Fitting an antibody to the strands and loop of a PilZ domain-containing protein

The site on this PilZ domain-containing protein from Myxococcota poses a mixed chemical problem. Its strands intersperse hydrophobic side chains with hydroxyls and opposite charges, while an adjoining loop presents a tryptophan beside an aspartate. An antibody Fv must cover the apolar surface without stranding the polar groups. All structures and changes in binding described here come from computation, not measurement.

Target: MSHFRAHERRSVRLPVDLVGQRSGASSRGLVIDVSLAGAGLETEEALLAGEHLTISFATPTLWDPLVVMAVVAWAQPPQWIDAPEAGGRGRLVARAGVQFEFAAPADVLAMFDMLSAL

Starting Fv: VH: QVQLQESGPGLVKPSETLSLTCTVSGYSILGIDPWGWIRQPPGKGLEWIGSIFDSESPYYNPSLKTRVTISVDTSKNQFSLKLSSVTAADTAVYYCARLYRRLPPKPGVPRKPNFIWGQGTMVTVSS VL: QSALTQPPSASGSPGQSVTISCTGTSSDIGDGNGVSWYQQHPGKAPKLMIYEVSKRPSGVPDRFSGSKSGNTASLTVSGLQAEDEADYYCSSRLKEPRLVFGGGTKLTVL

In silico complex, binder last:
């Protein structure tokens, strides 16, 4: 599967909240790389290519998350991996790539500012 | 159902360290929610002590900053307060909380704000 | 010291309306966004009544309303009932980030 590589990608470990159109449910994810164009995700539940998501990023200097729309460009089924944040046994993790969808120039600027602070 | 429960000693001697733990059930503290400590001296108002964001980034009330530490134990789904060098002025009810943040909309479901207080625990500082 | 100023007390008779003010600076109220109001009965934890200036959580009666003008936020309780007798606190989320509270207003129902 191709990744979105329009801009420099940064390796990160950023917790995010996801809201998907497929189920309408909230779920948690981990962003493992990010650029202005998109991100790589690890989730506990598999995503579907073509699914639209709302992604909420933590911003330590602001109370409210940075909220970005995205579309799933590719998704893999869950695989067993070590649990980096839990310190215990491994766990099932699904990987996916998303492409950001910005509605206005201010949204692009907000993402740019967030990435510059990393 | 998300629940927060404070625990720790109800009595602390002056000059010692006050130590409290908030146990969160029904919800993972690993994520983007701000988790905080708020206190209320008897007969007085509410005072924000501090918050921790993204499980790693603590921010503290400037008036307490030199004496306070907030930390997270994700394996136990807990976050903690330590307040050093306590005096009688630190006698209060201590609340843990999931603090308000704006939530993205869900399709077809109006969301409640994500704010939740614990029930509070009284801590008395006395010799 | 509180960054937000509230009157220490307010009162009204059943069925009347009472407004409680919460005044700060532009950085406290004007730009801070997310002014909230909490109700606290004796011996109980505070209950969120208003968030984001004027929004009510599910289960809060519409006789509780919030507003803001300049650097002053207001909580209005209409149709006052005996159970509304409580302490009321405003709060604001500041950009640093910090959370500040008003000193509280004791509302008495006469």
């Amino acid at each position: 599967m191709s990744h979105f590589r329009a801009h420099e990608r940064r390796s990160v470990r950023l917790p995010v909240d996801l809201v998907g159109q497929r189920s309408g449910a909230s779920s948690r994810g981990l962003v493992i790389d990010v650029s202005l164009a998109g991100a790589g995700l690890e989730t506990e539940e598999a995503l579907l290519a073509g699914e639209h998501l709302t992604i909420s990023f933590a911003t330590p200097t602001l109370w409210d998350p940075l909220v970005v729309m995205a579309v799933v460009a590719w998704a893999q089924p869950p695989q067993w991996i070590d649990a980096p944040e839990a310190g215990g046994r491994g766990r099932l993790v699904a990987r996916a790539g998303v492409q950001f969808e910005f509605a206005a120039p201010a949204d692009v600027l907000a993402m740019f500012d967030m990435l510059s602070a990393l | 159902q998300v629940q927060l429960q404070e625990s720790g000693p109800g009595l602390v001697k002056p000059s010692e360290t006050l130590s409290l733990t908030c146990t969160v059930s029904g919800y993972s503290i690993l994520g983007i929610d701000p988790w905080g400590w708020i206190r209320q001296p008897p007969g007085k108002g509410l005072e924000w002590i501090g918050s921790i964001f993204d499980s790693e980034s603590p921010y503290y009330n400037p008036s307490l900053k030199t004496r306070v530490t907030i930390s997270v134990d994700t394996s136990k789904n807990q976050f903690s307060l330590k307040l050093s060098s306590v005096t009688a002025a630190d006698t209060a009810v201590y609340y843990c909380a999931r603090l308000y943040r704006r939530l993205p909309p869900k399709p077809g479901v109006p969301r409640k704000p994500n704010f939740i207080w614990g029930q509070g625990t009284m801590v008395t500082v006395s010799s | 010291q509180s960054a937000l100023t509230q009157p220490p007390s307010a009162s009204g008779s059943p069925g009347q309306s009472v407004t409680i003010s919460c005044t700060g600076t532009s950085s406290d109220i004007g730009d801070g966004n997310g002014v909230s109001w909490y109700q606290q009965h004796p011996g109980k934890a505070p209950k969120l009544m208003i968030y984001e200036v004027s929004k009510r959580p599910s289960g809060v009666p519409d006789r509780f309303s919030g507003s803001k003008s300049g650097n002053t936020a207001s909580l209005t309780v209409s149709g006052l009932q005996a159970e509304d007798e409580a302490d009321y606190y405003c709060s604001s989320r500041l950009k640093e980030p910090r959370l500040v509270f008003g000193g509280g207003t004791k509302l008495t129902v006469l």

Binder residues are marked HC (heavy chain) or LC (light chain) and numbered sequentially along each chain; unmarked residues belong to the target. Each mutant is built from the reference, the best design so far, and compared with it.

The first mutant combines HC p.Ile32Ser and HC p.Leu99Phe. The isoleucine lies against Asp17, Ser56, Ala58 and Pro65, and the leucine against Trp63. With these mutations, the reference is predicted to remain the better binder. The mutant cannot be placed reliably, so lost apolar bulk and crowding at Trp63 are only possible explanations.

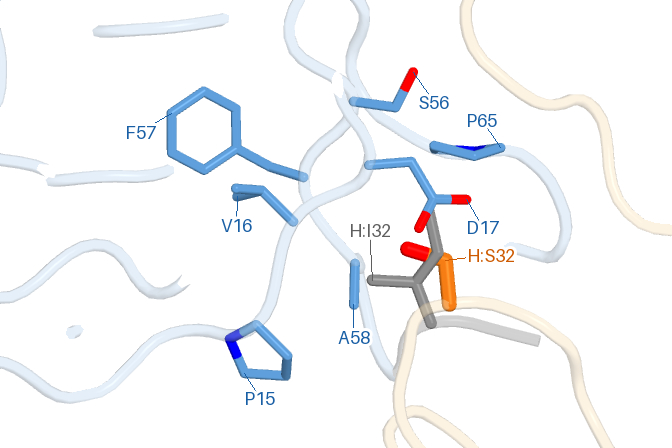
HC p.Ile32Ser overlaid on the reference pose near Asp17, Ser56, Ala58 and Pro65, with the old side chain gray, the new one orange and target residues blue. Throughout, dashed lines are the polar contacts of just the one model drawn; some don't hold up in repeat predictions, and the text doesn't count them.

HC p.Arg102Lys alters a salt bridge partner of Asp64, and LC p.Pro97Arg replaces a ring resting on Thr61 and Trp63. The computed verdict is improved binding, and this mutant becomes the reference. The lysine keeps a backbone hydrogen bond to Asp64 but not the salt bridge. The arginine donates hydrogen bonds, as proline cannot, to the backbone of Thr59, Pro60 and Leu62, perhaps offsetting that loss and others at Arg28.

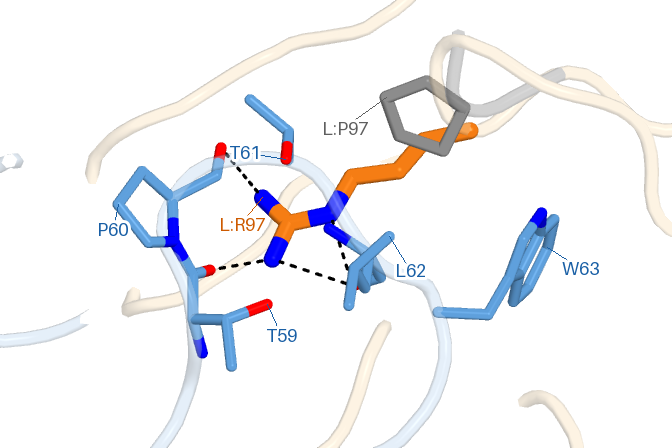
LC p.Pro97Arg beside the loop from Thr59 to Trp63.

HC p.Phe53Trp enlarges a ring touching Trp63, HC p.Tyr100Trp one that grazes it, and HC p.Arg111Asp reverses a charge on the fringe of Val19 and Ser26. Toward the target, this mutant is predicted to be the weaker binder. Neither tryptophan finds new partners, the aspartate makes no lasting contact, and HC Pro104 leaves Val67. The contacts identify no clear cause.

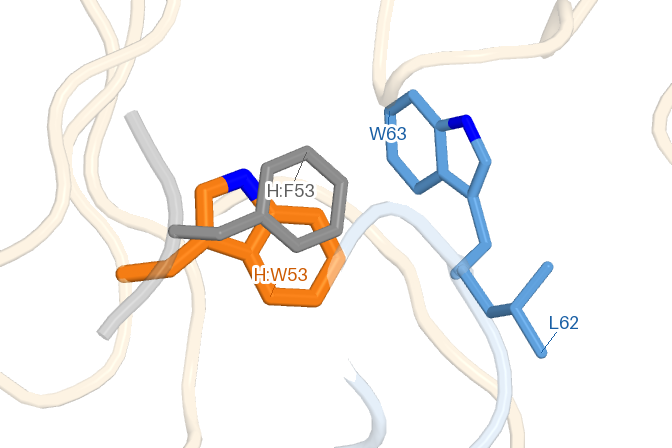
HC p.Phe53Trp beside Leu62 and Trp63.

HC p.Asp54Tyr, HC p.Glu56Phe and LC p.Glu96Pro replace acidic residues, of which only the aspartate even brushes the target, at Ala58 and Thr59. The reference is outperformed in the prediction, and all three are carried forward. The tyrosine meets Pro15, the proline meets Thr61, and the phenylalanine covers Ala58, Thr59, Pro60 and Leu118. Burying apolar surface that carboxylates leave unused plausibly explains the joint gain.

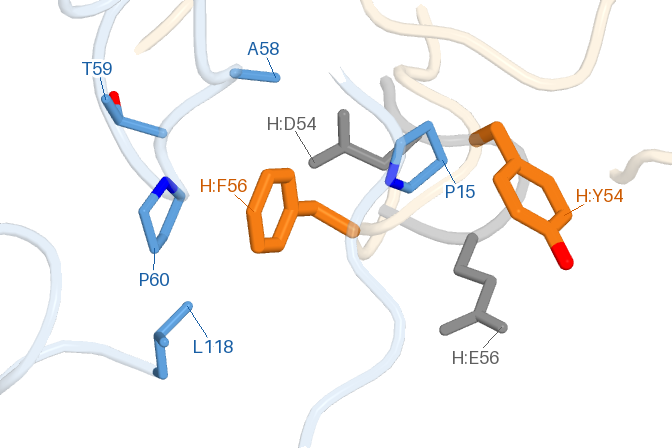
HC p.Glu56Phe and HC p.Asp54Tyr near Pro15, Ala58, Pro60 and Leu118, with the old binder overlaid on the new pose.

HC p.Gly31Leu and HC p.Pro105Leu change residues that skim the target, the glycine at Pro15 and Arg28, the proline at Val19. The computed verdict is severely impaired binding. HC Leu105 has no stable partner, while HC Leu31 presses on Arg28, which loses hydrogen bonds to HC Tyr27, HC Ser28 and HC Leu30. Added bulk may disrupt this polar network.

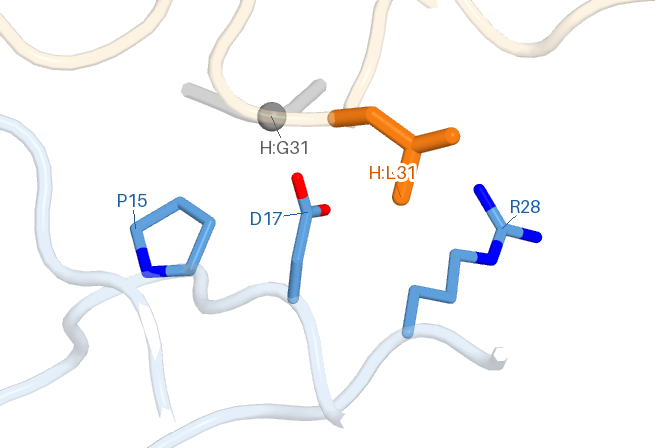
HC p.Gly31Leu near Pro15, Asp17 and Arg28.

HC p.Gly31Met revisits that glycine, alongside HC p.Phe53Leu, at a ring now touching Ala58 and Trp63, and HC p.Arg101Pro, at the salt bridge to Asp17. This mutant is expected to bind more weakly. The leucine no longer reaches Trp63, the salt bridge disappears, and Arg28 again sheds hydrogen bonds as the methionine settles against it. Any of these losses could contribute.

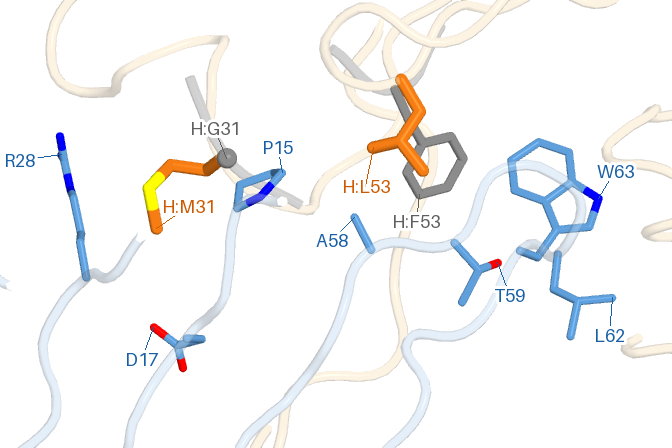
HC p.Phe53Leu and HC p.Gly31Met with Arg28, Ala58 and Trp63.

HC p.Ile32Val shortens the side chain lying on Asp17, Ser56, Ala58 and Pro65, while HC p.Tyr100Phe removes a hydroxyl from a ring marginal to Trp63. The reference is predicted to stay ahead. The phenylalanine remains peripheral, and the valine touches only Val16 and Ala58, suggesting that isoleucine fills this space better.

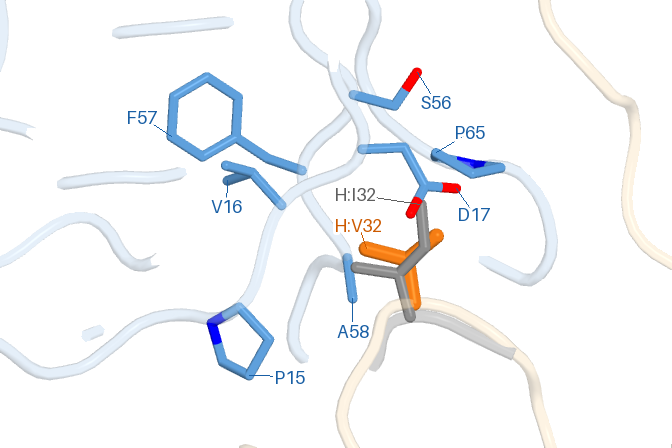
HC p.Ile32Val among Val16, Asp17, Ser56, Ala58 and Pro65.

The next mutant carries HC p.Pro104Gly, HC p.Lys106Ser and LC p.Arg93Gly. The proline contacts Thr54 and Val67, the lysine hydrogen-bonds to Ser26, and the arginine lies on Trp63 while pairing with Asp64. The computed verdict is greatly impaired binding. No dependable pose emerges, possibly because the mutations strip side chains from both the strand and loop contacts.

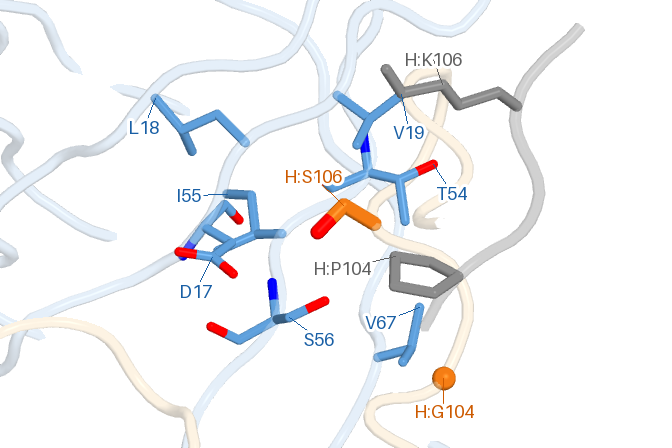
HC p.Pro104Gly and HC p.Lys106Ser overlaid on the reference pose near Val19, Thr54 and Val67.

HC p.Lys102Gly and LC p.Leu94Gly affect residues whose backbones hydrogen-bond to Asp64 and Trp63, respectively. This mutant is predicted to be much the weaker binder. LC Gly94 keeps its bond, but HC Gly102 disengages, and HC Arg101 switches from Asp17 to Asp64. Glycine's flexibility may loosen the loops that position these groups.

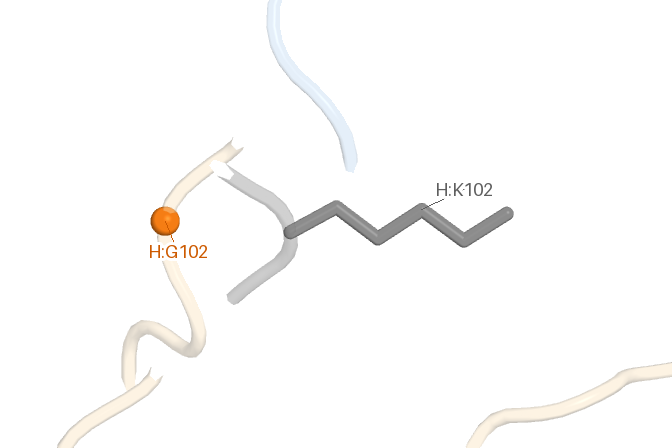
HC p.Lys102Gly, with the old binder overlaid on the new pose and no target residue near enough to draw.

HC p.Leu30Ile changes a residue bonded through its backbone to Arg28, and HC p.Pro104Thr the proline on Thr54 and Val67. The mutant is predicted to surpass the reference and takes its place. The isoleucine keeps the bond and adds Pro15. The threonine contacts Val19 and Thr54 and hydrogen-bonds to Ser56, while HC Pro105 takes over Val67. A methyl and a hydroxyl together seem suited to this partly polar surface, although the two mutations are not separated.

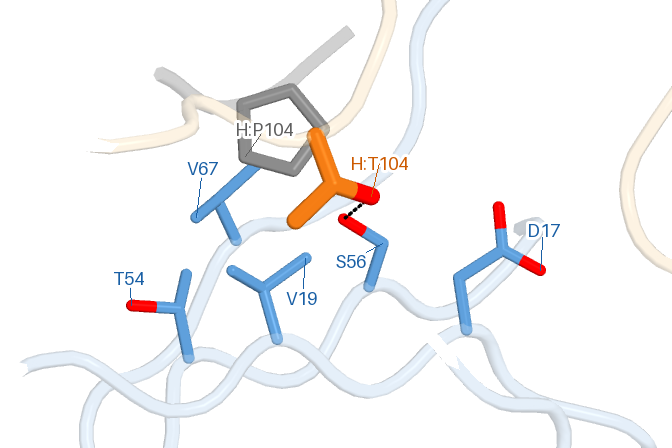
HC p.Pro104Thr among Val19, Thr54, Ser56 and Val67.

HC p.Tyr27Asn, HC p.Phe53Trp and HC p.Phe56Trp replace aromatic residues. The first bonds to Arg28, the second touches Ala58 and Trp63, and the third spans Leu14, Ala58 to Pro60, and Leu118. The computed verdict is roughly equivalent binding, and the reference stands. HC Trp56 reaches Met114 and Ala117 and hydrogen-bonds to the backbone of Ala58 and Thr59. This may balance HC Asn27 nearly leaving Arg28 and HC Trp53 retaining only Trp63.

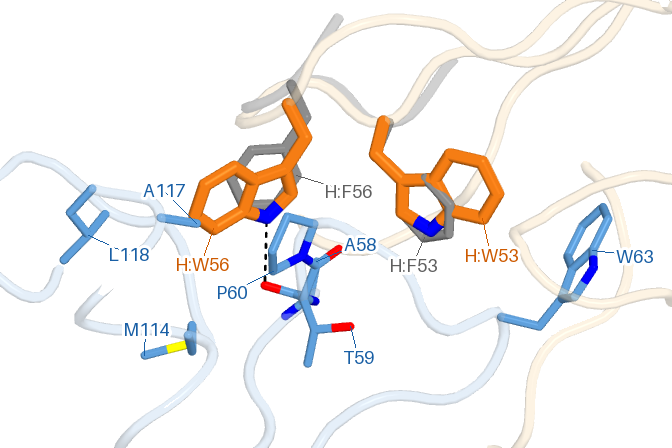
HC p.Phe56Trp and HC p.Phe53Trp with Ala58, Pro60, Trp63, Met114 and Leu118.

HC p.Phe56Asp puts a charge in place of the ring spanning Leu14 to Leu118. It is paired with LC p.Arg97Leu, at the residue that bonds to the Pro60 backbone and lines Thr61, Leu62 and Trp63. The reference is expected to bind far better. The aspartate holds no contact, and the leucine touches Pro60 and Trp63 without hydrogen bonding. Uncovering the apolar patch is probably part of the cost.

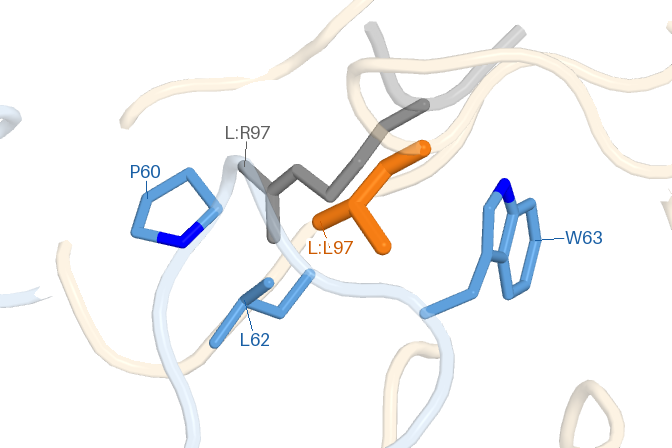
LC p.Arg97Leu near Pro60, Leu62 and Trp63, with the old binder overlaid on the new pose.

HC p.Thr104Ile and LC p.Arg97Phe replace the hydrogen-bonding partners of Ser56 and Pro60. This mutant is predicted to be the weaker binder. The isoleucine still meets Val19 and Thr54, and the phenylalanine lines Pro60 through Trp63, but both hydrogen bonds vanish, as does that between LC Arg98 and Trp63. Apolar contact apparently fails to compensate here.

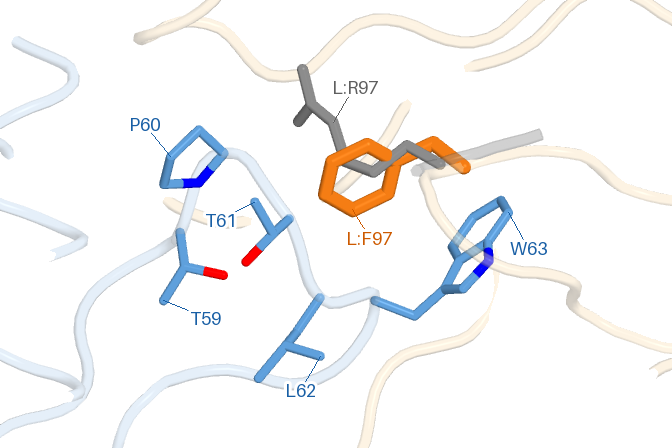
LC p.Arg97Phe along Pro60, Thr61, Leu62 and Trp63.

HC p.Ser55Leu enlarges a residue just short of firm contact with Leu14 and Pro15, while LC p.Arg97Lys keeps the positive charge beside Pro60. The computed verdict is impaired binding. The lysine bonds well to the loop backbone. The leucine reaches Pro15, but HC Ile30 leaves it and HC Phe56 leaves Leu118, so displaced neighbours may be responsible.

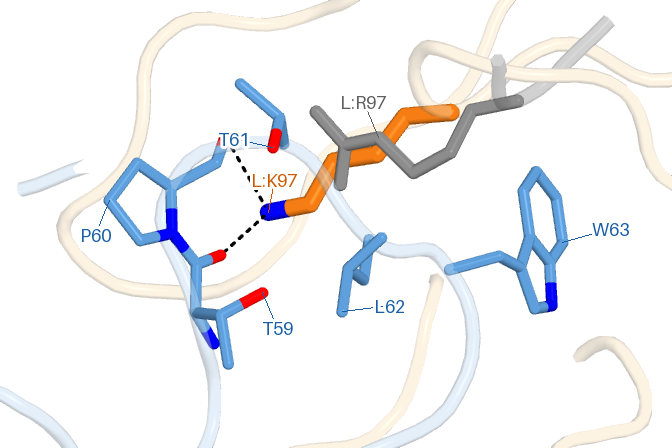
LC p.Arg97Lys along Thr59, Pro60, Thr61 and Trp63.

HC p.Lys102Arg and LC p.Arg97Pro restore the starting residues at the contacts with Asp64 and with Pro60 through Trp63. The prediction has the reference about matched, and it is retained. The Asp64 salt bridge returns, while the proline touches Thr61, Leu62 and Trp63 without the Pro60 hydrogen bond. These effects may cancel, so the pair's earlier advantage seems to depend on context.

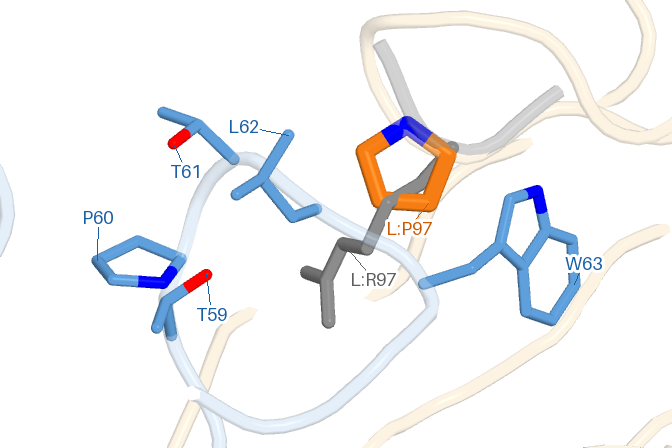
LC p.Arg97Pro beside Pro60, Thr61, Leu62 and Trp63.

HC p.Phe53Glu and HC p.Phe56Glu put carboxylates in place of the rings on Ala58 and Trp63 and on the patch around Pro60 and Leu118. This mutant is predicted to bind far more weakly. HC Glu53 makes no persistent contact and HC Glu56 only grazes Leu14, consistent with the cost of dehydrating a charge against apolar surface.

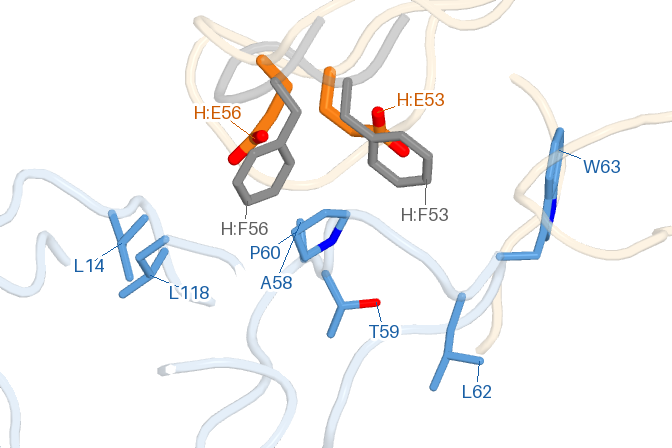
HC p.Phe56Glu and HC p.Phe53Glu near Leu14, Ala58, Pro60, Trp63 and Leu118.

The best design overall carries HC p.Leu30Ile, HC p.Asp54Tyr, HC p.Glu56Phe, HC p.Arg102Lys, HC p.Pro104Thr, LC p.Glu96Pro and LC p.Pro97Arg. It is predicted to bind far better than the starting Fv, with a confidently modelled interface.

Final Fv: VH: QVQLQESGPGLVKPSETLSLTCTVSGYSIIGIDPWGWIRQPPGKGLEWIGSIFYSFSPYYNPSLKTRVTISVDTSKNQFSLKLSSVTAADTAVYYCARLYRKLTPKPGVPRKPNFIWGQGTMVTVSS VL: QSALTQPPSASGSPGQSVTISCTGTSSDIGDGNGVSWYQQHPGKAPKLMIYEVSKRPSGVPDRFSGSKSGNTASLTVSGLQAEDEADYYCSSRLKPRRLVFGGGTKLTVL

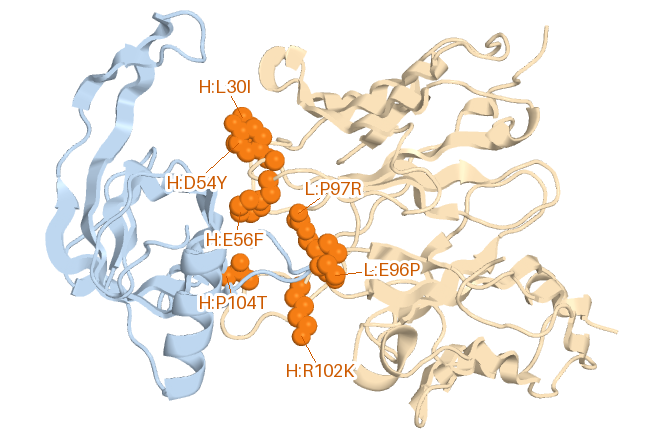
The final complex, with the target pale blue, the binder pale orange and side chains that differ from the start as orange spheres.

Because every mutant combines mutations, preferences at single positions remain inferences. The predictions favor aromatic rings at HC 53, HC 54 and HC 56, covering Trp63, Pro15 and the patch around Pro60 and Leu118. They favor isoleucine at HC 30 and HC 32, and threonine at HC 104 opposite Ser56. Trp63 stays enclosed by HC Pro34, HC Leu99 and the third LC binding loop, where arginine or proline can serve at LC 97 depending on its companions.

The target's charges call for polar partners: HC Arg101 for Asp17, LC Arg93 and a basic HC 102 for Asp64, and HC Asp33 with nearby backbone groups for Arg28. The predictions disfavor acids at HC 53 and HC 56, bulk at HC 31, smaller side chains at HC 32, and glycine in place of the contact residues of either chain's third binding loop.